Mutating a minibinder against FlgN

The target is the flagellar biosynthesis protein FlgN from Betaproteobacteria.

Target sequence: MILSAPLDDLLHQAISSMQTLLGLLKEEQSYLISNQLDSLLVLTIDKQTAAFEAEQAGLALSQFFAEQGINPQSDIDAWFTEQQPKALVQWHLLLEHTRQAAAFNTSNGKLIETRQQLINTFMQQVLDASQNSPLYAPDGKLTSLPQGQRRDLA

Starting binder: MESLMEILEKELEELMKENDGYSFSKYVKLMALMFYARKKMLKDLAKKEEEIEEEEEEEEEEEEEEE

Computed backbone of the complex, before any changes:
């Protein structure tokens, strides 16, 4: 009966830090949908802090695995099954949270890039219109903007 | 040539296929790098929206003077 107390603590810390990061990514998506840009900038600080804590937890796990003689090519599921079966559920929970965080991270990135592209296109067309057609630039309506660019993000 | 963000996204997908502890640490580092790049994108976006608002305020002032 040798259950590593450090392993249980390491997994708990990693799971907790990924839960925090996942929650922040969900908030980010909500702010992106509701166009709360100031809140997004503030949230970026919290995301960096959570990523630092998750990185520290990951480094500690990697050190533990290295001390057990486990290398990057090893079957870690098999190791947990044979050597630490009581921690296998925690290991899978960590992987599931990480997978969910990756999905939100990718989706949020695409939302930001799409908005940036729309603003960049808008600014360029305003510049083009003010050089060639002053009738459209002074009224602020910017009717030369491609109206179809706003309807489909995917 | 692919952008830096596209390269990072592909590496993230490859790491998630491995499901191991060494990939977890690399994954978090990659996400942190993406967060840093996105912070710059968000700051640039906010600055451009302020420029649009300033242009609208100047047009309103010119219209009031003409009336």
């Amino acid at each position: 009966m040798i259950l590593s107390a450090p392993l249980d603590d390491l997994l708990h810390q990693a799971i907790s830090s990924m839960q925090t990061l996942l929650g922040l990514l969900k908030e980010e998506q909500s702010y992106l949908i509701s166009n709360q840009l100031d809140s997004l900038l503030v949230l970026t600080i919290d995301k960096q802090t959570a990523a630092f804590e998750a990185e520290q937890a990951g480094l500690a796990l990697s050190q533990f695995f290295a001390e057990q003689g486990i290398n990057p090519q090893s079957d870690i599921d098999a190791w947990f099954t044979e050597q630490q079966p009581k921690a296998l559920v925690q290991w899978h929970l960590l992987l599931e949270h990480t997978r969910q965080a990756a999905a939100f991270n990718t989706s949020n990135g695409k939302l930001i890039e799409t908005r940036q592209q729309l603003i960049n296109t808008f600014m360029q067309q305003v510049l083009d219109a003010s050089q060639n057609s002053p009738l459209y630039a002074p009224d602020g309506k910017l009717t030369s903007l491609p109206q179809g660019q706003r309807r489909d993000l995917a | 040539m692919e952008s830096l963000m596209e390269i990072l996204e592909k590496e993230l997908e490859e790491l998630m296929k491995e499901n191991d502890g060494y990939s977890f640490s690399k994954y978090v580092k990659l996400m942190a790098l993406m967060f840093y790049a996105r912070k710059k994108m968000l700051k640039d976006l906010a600055k451009k929206e302020e420029e649009i608002e300033e242009e609208e305020e100047e047009e309103e002032e010119e219209e009031e003077e003409e009336e």

All structures and outcomes here are computational predictions, with no experimental check behind them.

The first candidate mutates the binder with D20→Y and K29→I, and is predicted to bind far less strongly than the starting design. Loop residue D20 only grazes target I76 and W91, while K29 in the second helix rests against target E55. Isoleucine removes a positive charge beside that acid and tyrosine adds bulk to the loop, but without a reliable pose neither can be singled out.

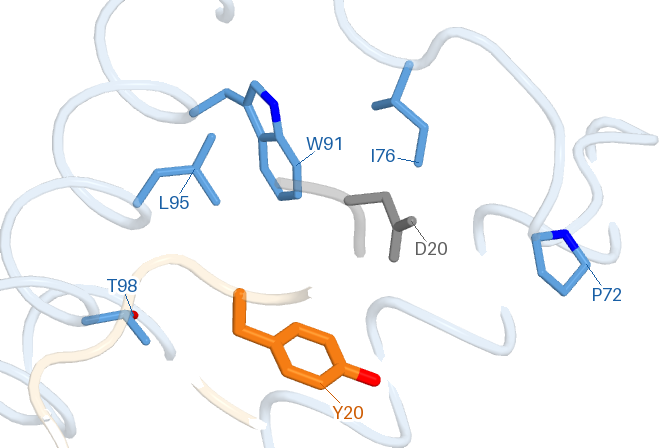
D20→Y overlaid on the parent's pose near target P72, I76 and W91, with the old side chain gray, the new one orange and the target blue. Only one of the repeated predictions is pictured each time, with dashes for its possible hydrogen bonds; only those that persist from model to model count as bonds in the text.

With M34→Q and A46→K, engagement with the target will likely be enhanced. Both positions start with only marginal contact. Now Q34 hydrogen-bonds to target N105, and K46 reaches target D38 to form a salt bridge. Each plausibly helps by giving a polar target residue a partner, and the pair becomes the parent.

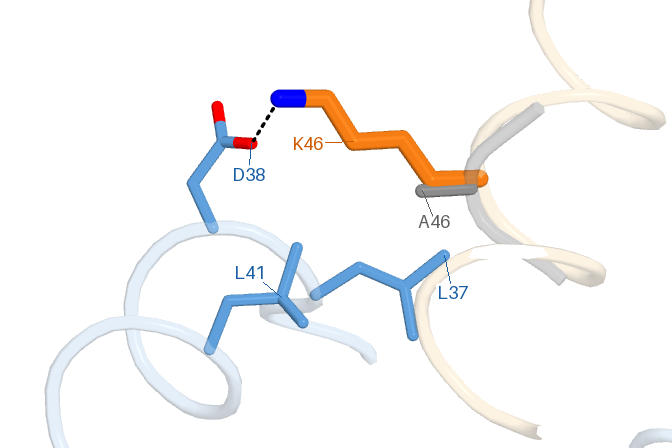
A46→K with target L37, D38 and L41.

Combining G21→Y, Y27→L and F35→E appears to compromise predicted binding severely, leaving no trustworthy pose. In the parent, G21 skims target I76 and W91, Y27 lies on target T98 and A102, and F35 sits among target L21, L25, K47 and A51. Putting a charge in that largely greasy pocket is a likely cost, though the other mutations may contribute.

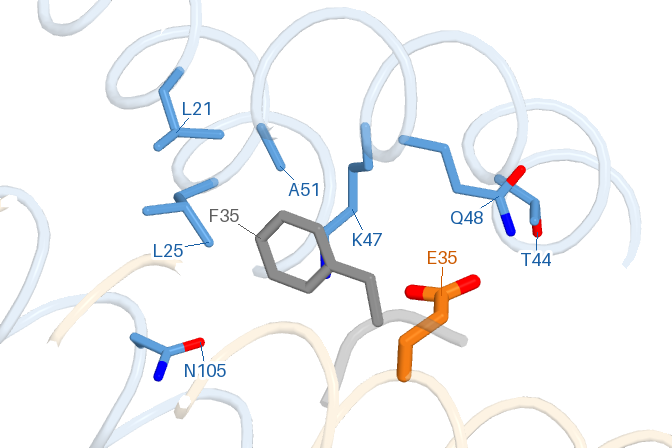
F35→E with target L21, L25, K47 and A51.

Swap in R38→A and L45→F and the modelled binder ends up much weaker, again with no dependable pose. R38 hydrogen-bonds to both the side chain and backbone of target N105 and leans on target I112, a reach alanine lacks. L45 fits against target R115, Q116 and I119, where a rigid ring may be too large.

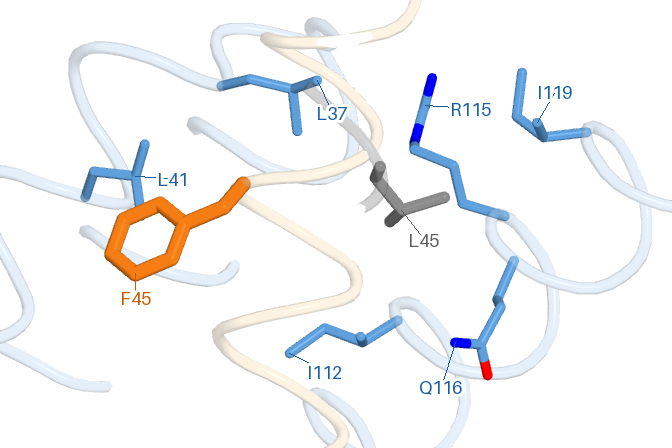
L45→F overlaid on the parent's pose, with target R115, Q116 and I119.

F35→L with K43→Y is predicted to reduce affinity sharply, and the complex becomes uncertain. K43 hardly meets target L41, so suspicion falls on the well-embedded F35. Leucine keeps the hydrophobic character, but perhaps this pocket needs a broad aromatic surface.

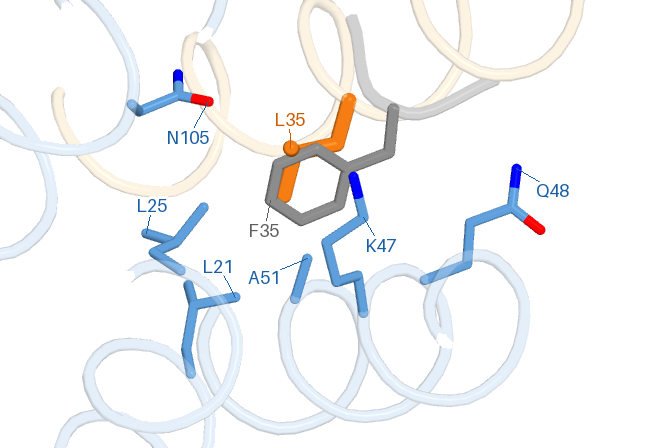
F35→L with target L21, L25, K47 and A51.

The candidate with Q34→D and R38→A is computed to bind far less strongly than the parent and has no convincing pose. Both original side chains hydrogen-bond to target N105. Aspartate is shorter than glutamine and lacks its donor group, so the pair may leave that asparagine poorly served.

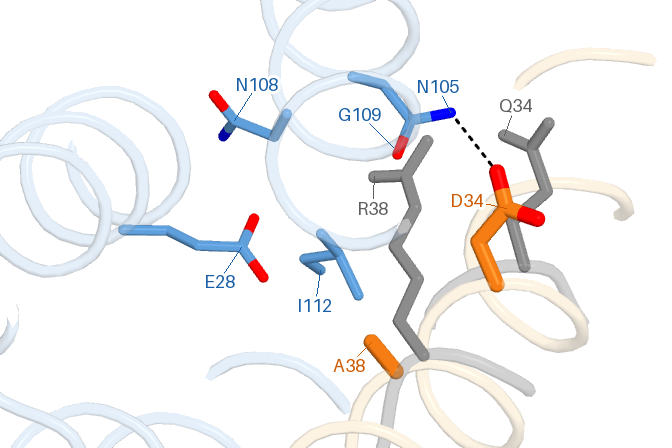
Q34→D and R38→A with target N105, G109 and I112.

If the binder takes on Q34→M, E49→L and I52→P, its engagement will likely be impaired. M34 trades the hydrogen bond to target N105 for simple packing, and position 49 shifts from target L37 to I119. P52 gives up isoleucine's contact with target F122 and M123, and proline may also disrupt the helix.

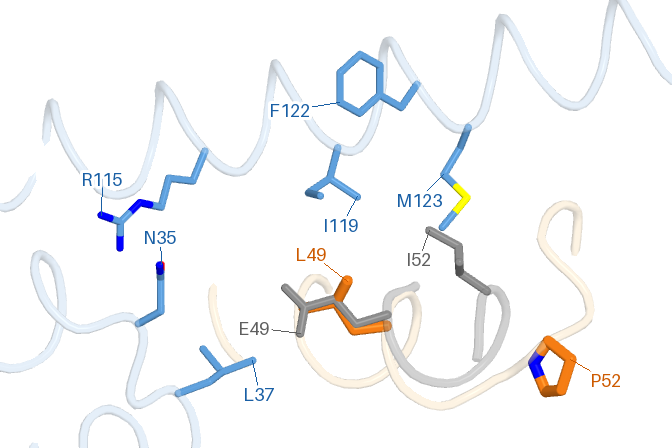
E49→L and I52→P with target L37, I119, F122 and M123.

K29→R, R38→K and E58→G together appear to weaken predicted binding. R29 adds a salt bridge to target E55, K38 keeps the hydrogen bonds to target N105 while packing less against it, and position 58 has no lasting contact either way. The contacts explain little, although glycine could loosen the helix.

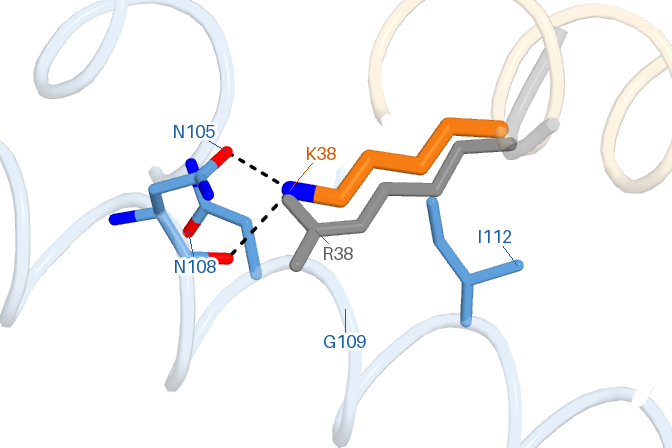
R38→K with target N105, G109 and I112.

Bring in R38→Q and K46→M and the result is a much weaker binder in the prediction. Q38 still touches target I112, but hydrogen-bonds to target K47 instead of N105. M46 packs along target L37, D38 and L41 without the salt bridge, suggesting that the added packing cannot offset the combined polar losses.

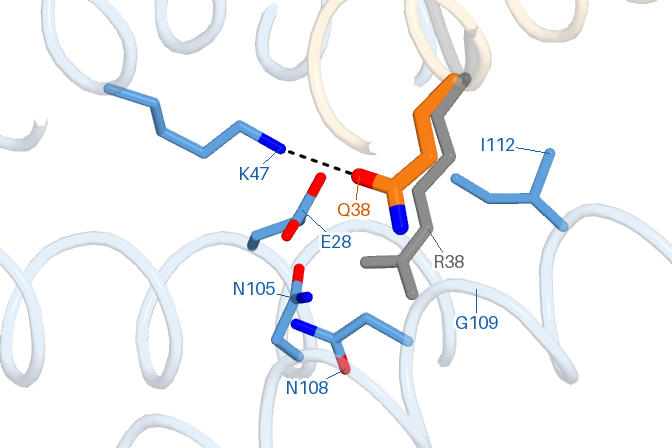
R38→Q with target K47, N105 and I112.

The trio V28→F, M31→S and K46→Q is expected to lower affinity greatly, with no reliable placement on the target. V28 fits closely against target A51, A54 and E55, where phenylalanine may not have room. Serine offers less surface than M31 presents to target N105, and glutamine cannot form the salt bridge with target D38.

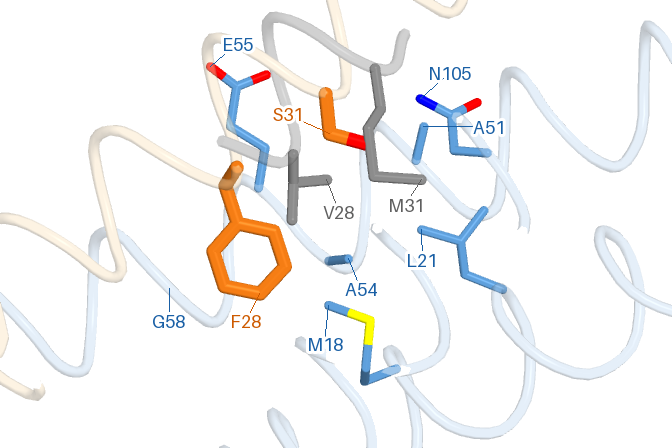
V28→F and M31→S with target A51, A54, E55 and N105.

A candidate carrying G21→P and L45→I is predicted to bind more strongly than the parent. Where glycine offers almost nothing, P21 nestles against target F65, I70, P72 and I76, and may also stiffen the binder's loop. Neighboring D20 gains contact with target P72. I45 keeps target R115 and Q116 but loses I119, so proline is the likelier source of the gain. Both mutations pass into the new parent.

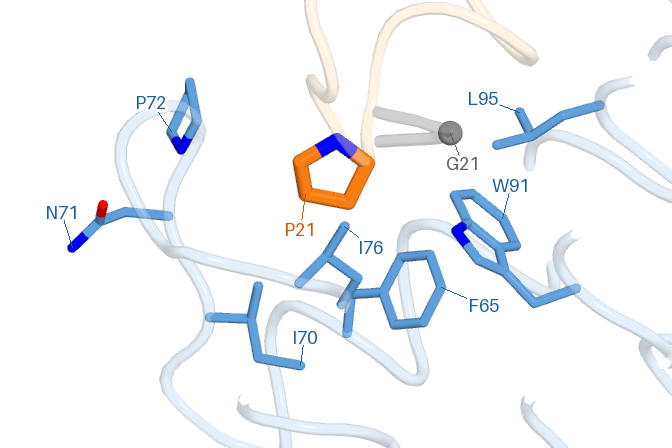
G21→P with target F65, I70, P72 and I76.

With K29→R and R38→M, engagement will likely be preserved. R29 loosens its contact with target E55. M38 gives up the hydrogen bonds to target N105, but lies along target N108, G109 and I112 and removes a positive charge near target K47. Those bonds therefore seem dispensable when a long, flexible hydrophobic chain takes over. The parent stays.

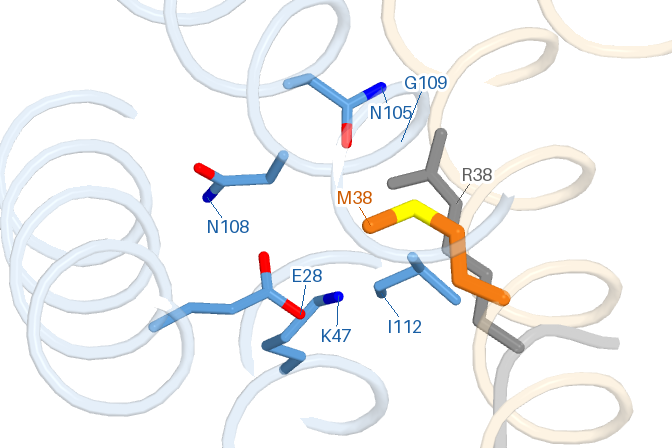
R38→M with target N105, N108, G109 and I112.

N19→D, F35→W and E62→L together appear to boost predicted binding. W35 retains phenylalanine's packing on target L21, L25, K47 and A51, and adds a hydrogen bond to target N105, a role suited to its ring NH. Position 19 remains peripheral and position 62 has no steady contact, making tryptophan the most plausible contributor. All three are carried forward as the parent.

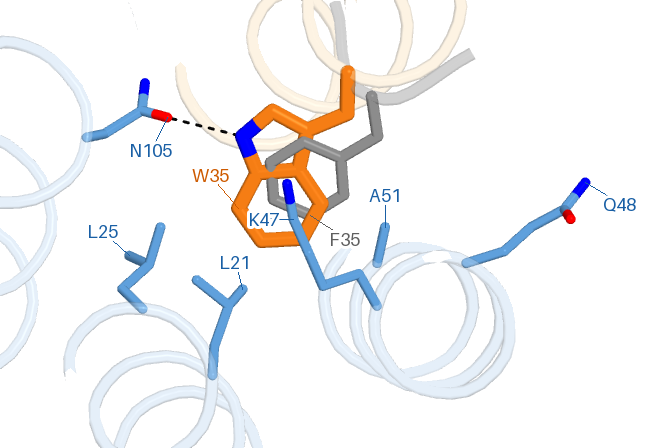
F35→W with target L21, L25, K47, A51 and N105.

Put in R38→I and E60→W and the computed binder is far weaker, with no credible pose. Isoleucine cannot make arginine's hydrogen bonds to target N105, and its short, branched shape may not allow methionine's alternative packing. E60 has no steady target contact, but an indirect effect of tryptophan remains possible.

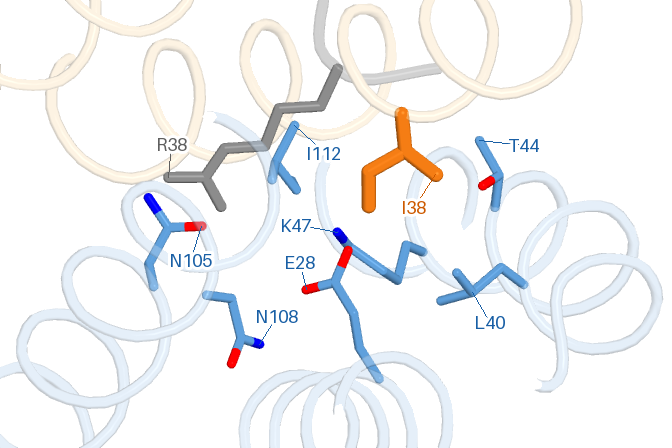
R38→I with target K47, N105 and I112.

A32→R with E56→L is predicted to be affinity-neutral. Alanine only brushes target A51 and E55, whereas R32 packs on both, reaches target F52 and forms a salt bridge with that glutamate. Position 56 stays out of contact. The extra interactions bring no evident benefit, and the parent is unchanged.

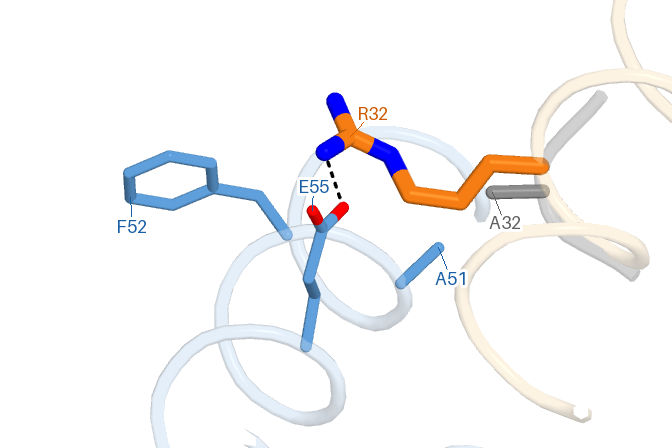
A32→R with target A51, F52 and E55.

The E9→R, K29→R and A32→R candidate is modelled to bind less strongly than the parent. R32 again pairs with target E55, which position 29 still only grazes. In the first helix, R9 loses glutamate's hydrogen bond to target T106, and binder Y27 loses its bond to target N105. Since the other two arginines each appear in a neutral candidate, R9 is the leading suspect, though the combination could matter.

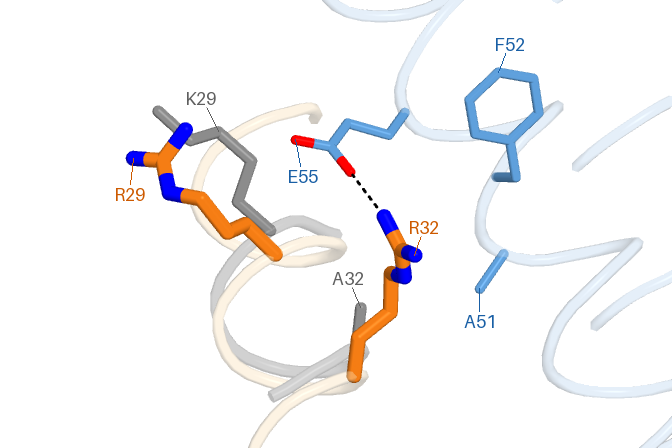
K29→R and A32→R with target A51, F52 and E55.

Should the binder take on D20→E, Y22→G and Y27→L, its engagement will likely suffer. E20 keeps the contact with target P72. Glycine, however, gives up Y22's packing across target S62, F65, I70, N71 and P72, along with its hydrogen bonds to the target backbone at A66 and I70. L27 loses the bond to target N105 and barely reaches target A102. Both tyrosines seem useful for combining a ring with a hydroxyl.

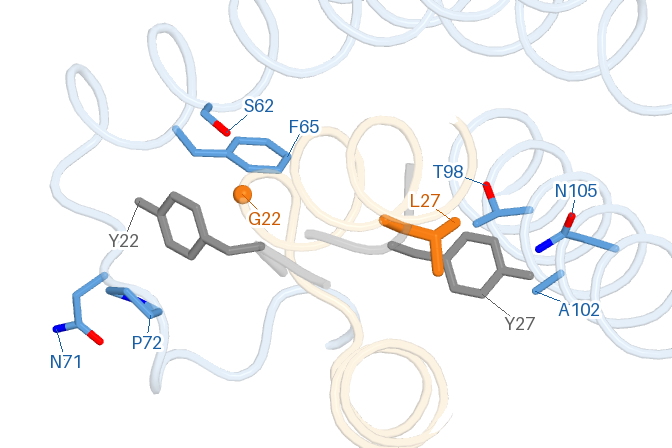
Y22→G and Y27→L with target S62, F65, P72, A102 and N105.

R38→K, K39→Y and E54→K appear to compromise predicted binding heavily. K38 keeps the hydrogen bonds to target N105, Y39 adds target L41 to its contact with target T44, and position 54 stays clear. Elsewhere, binder F24 loses target T98, Y27 loses its bond to target N105, and M31 leaves target L21. That hints at a shifted fit, but does not clearly explain so large a drop.

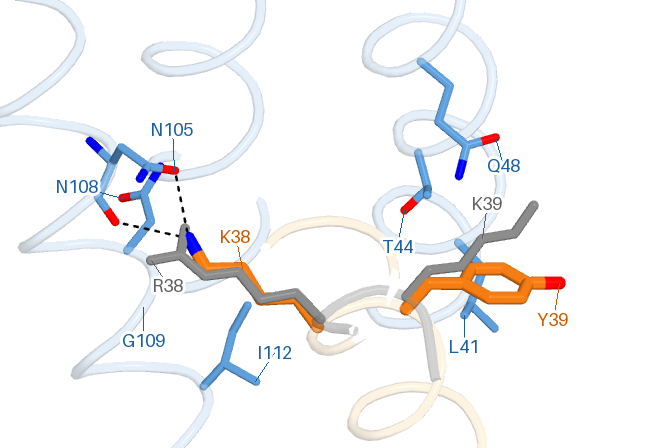
R38→K and K39→Y with target L41, T44, N105 and I112.

The best design carries N19→D, G21→P, M34→Q, F35→W, L45→I, A46→K and E62→L. It has a confidently modelled interface and is predicted to bind far better than the start.

Final binder: MESLMEILEKELEELMKEDDPYSFSKYVKLMALQWYARKKMLKDIKKKEEEIEEEEEEEEELEEEEE

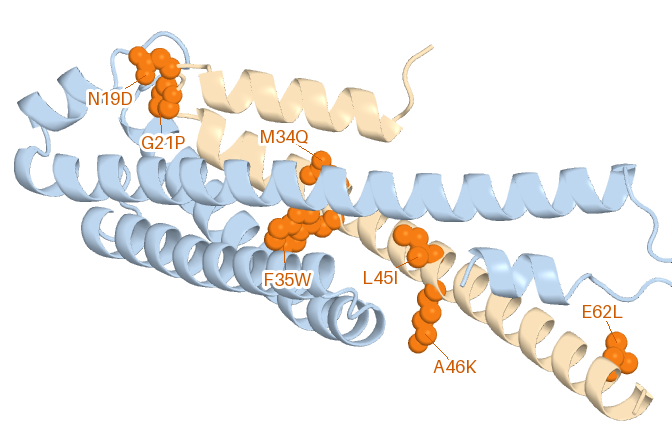
The final complex, with the target pale blue, the binder pale orange and side chains that differ from the start as orange spheres.

Against FlgN, the predictions favor a long helix with an anchored loop at its start, bearing in mind that no mutation is tested alone. Binder P21 and Y22 cover the patch around target F65, I70 and P72. A large aromatic at binder position 35, preferably tryptophan, fills the pocket at target L21 and L25. Binder Y27, Q34, W35 and R38 supply hydrogen bonds to target N105, with methionine a tolerated alternative at 38. Farther along, the binder does best with an aliphatic residue at 45, lysine at 46 facing target D38, and isoleucine at 52 against target F122 and M123.

The predictions argue against candidates that shrink or charge position 35, put alanine, glutamine, isoleucine or lysine at 38, strip the tyrosines, add rings at 28 or 45, or place proline at 52. Extra salt bridges to target E55 show no predicted payoff.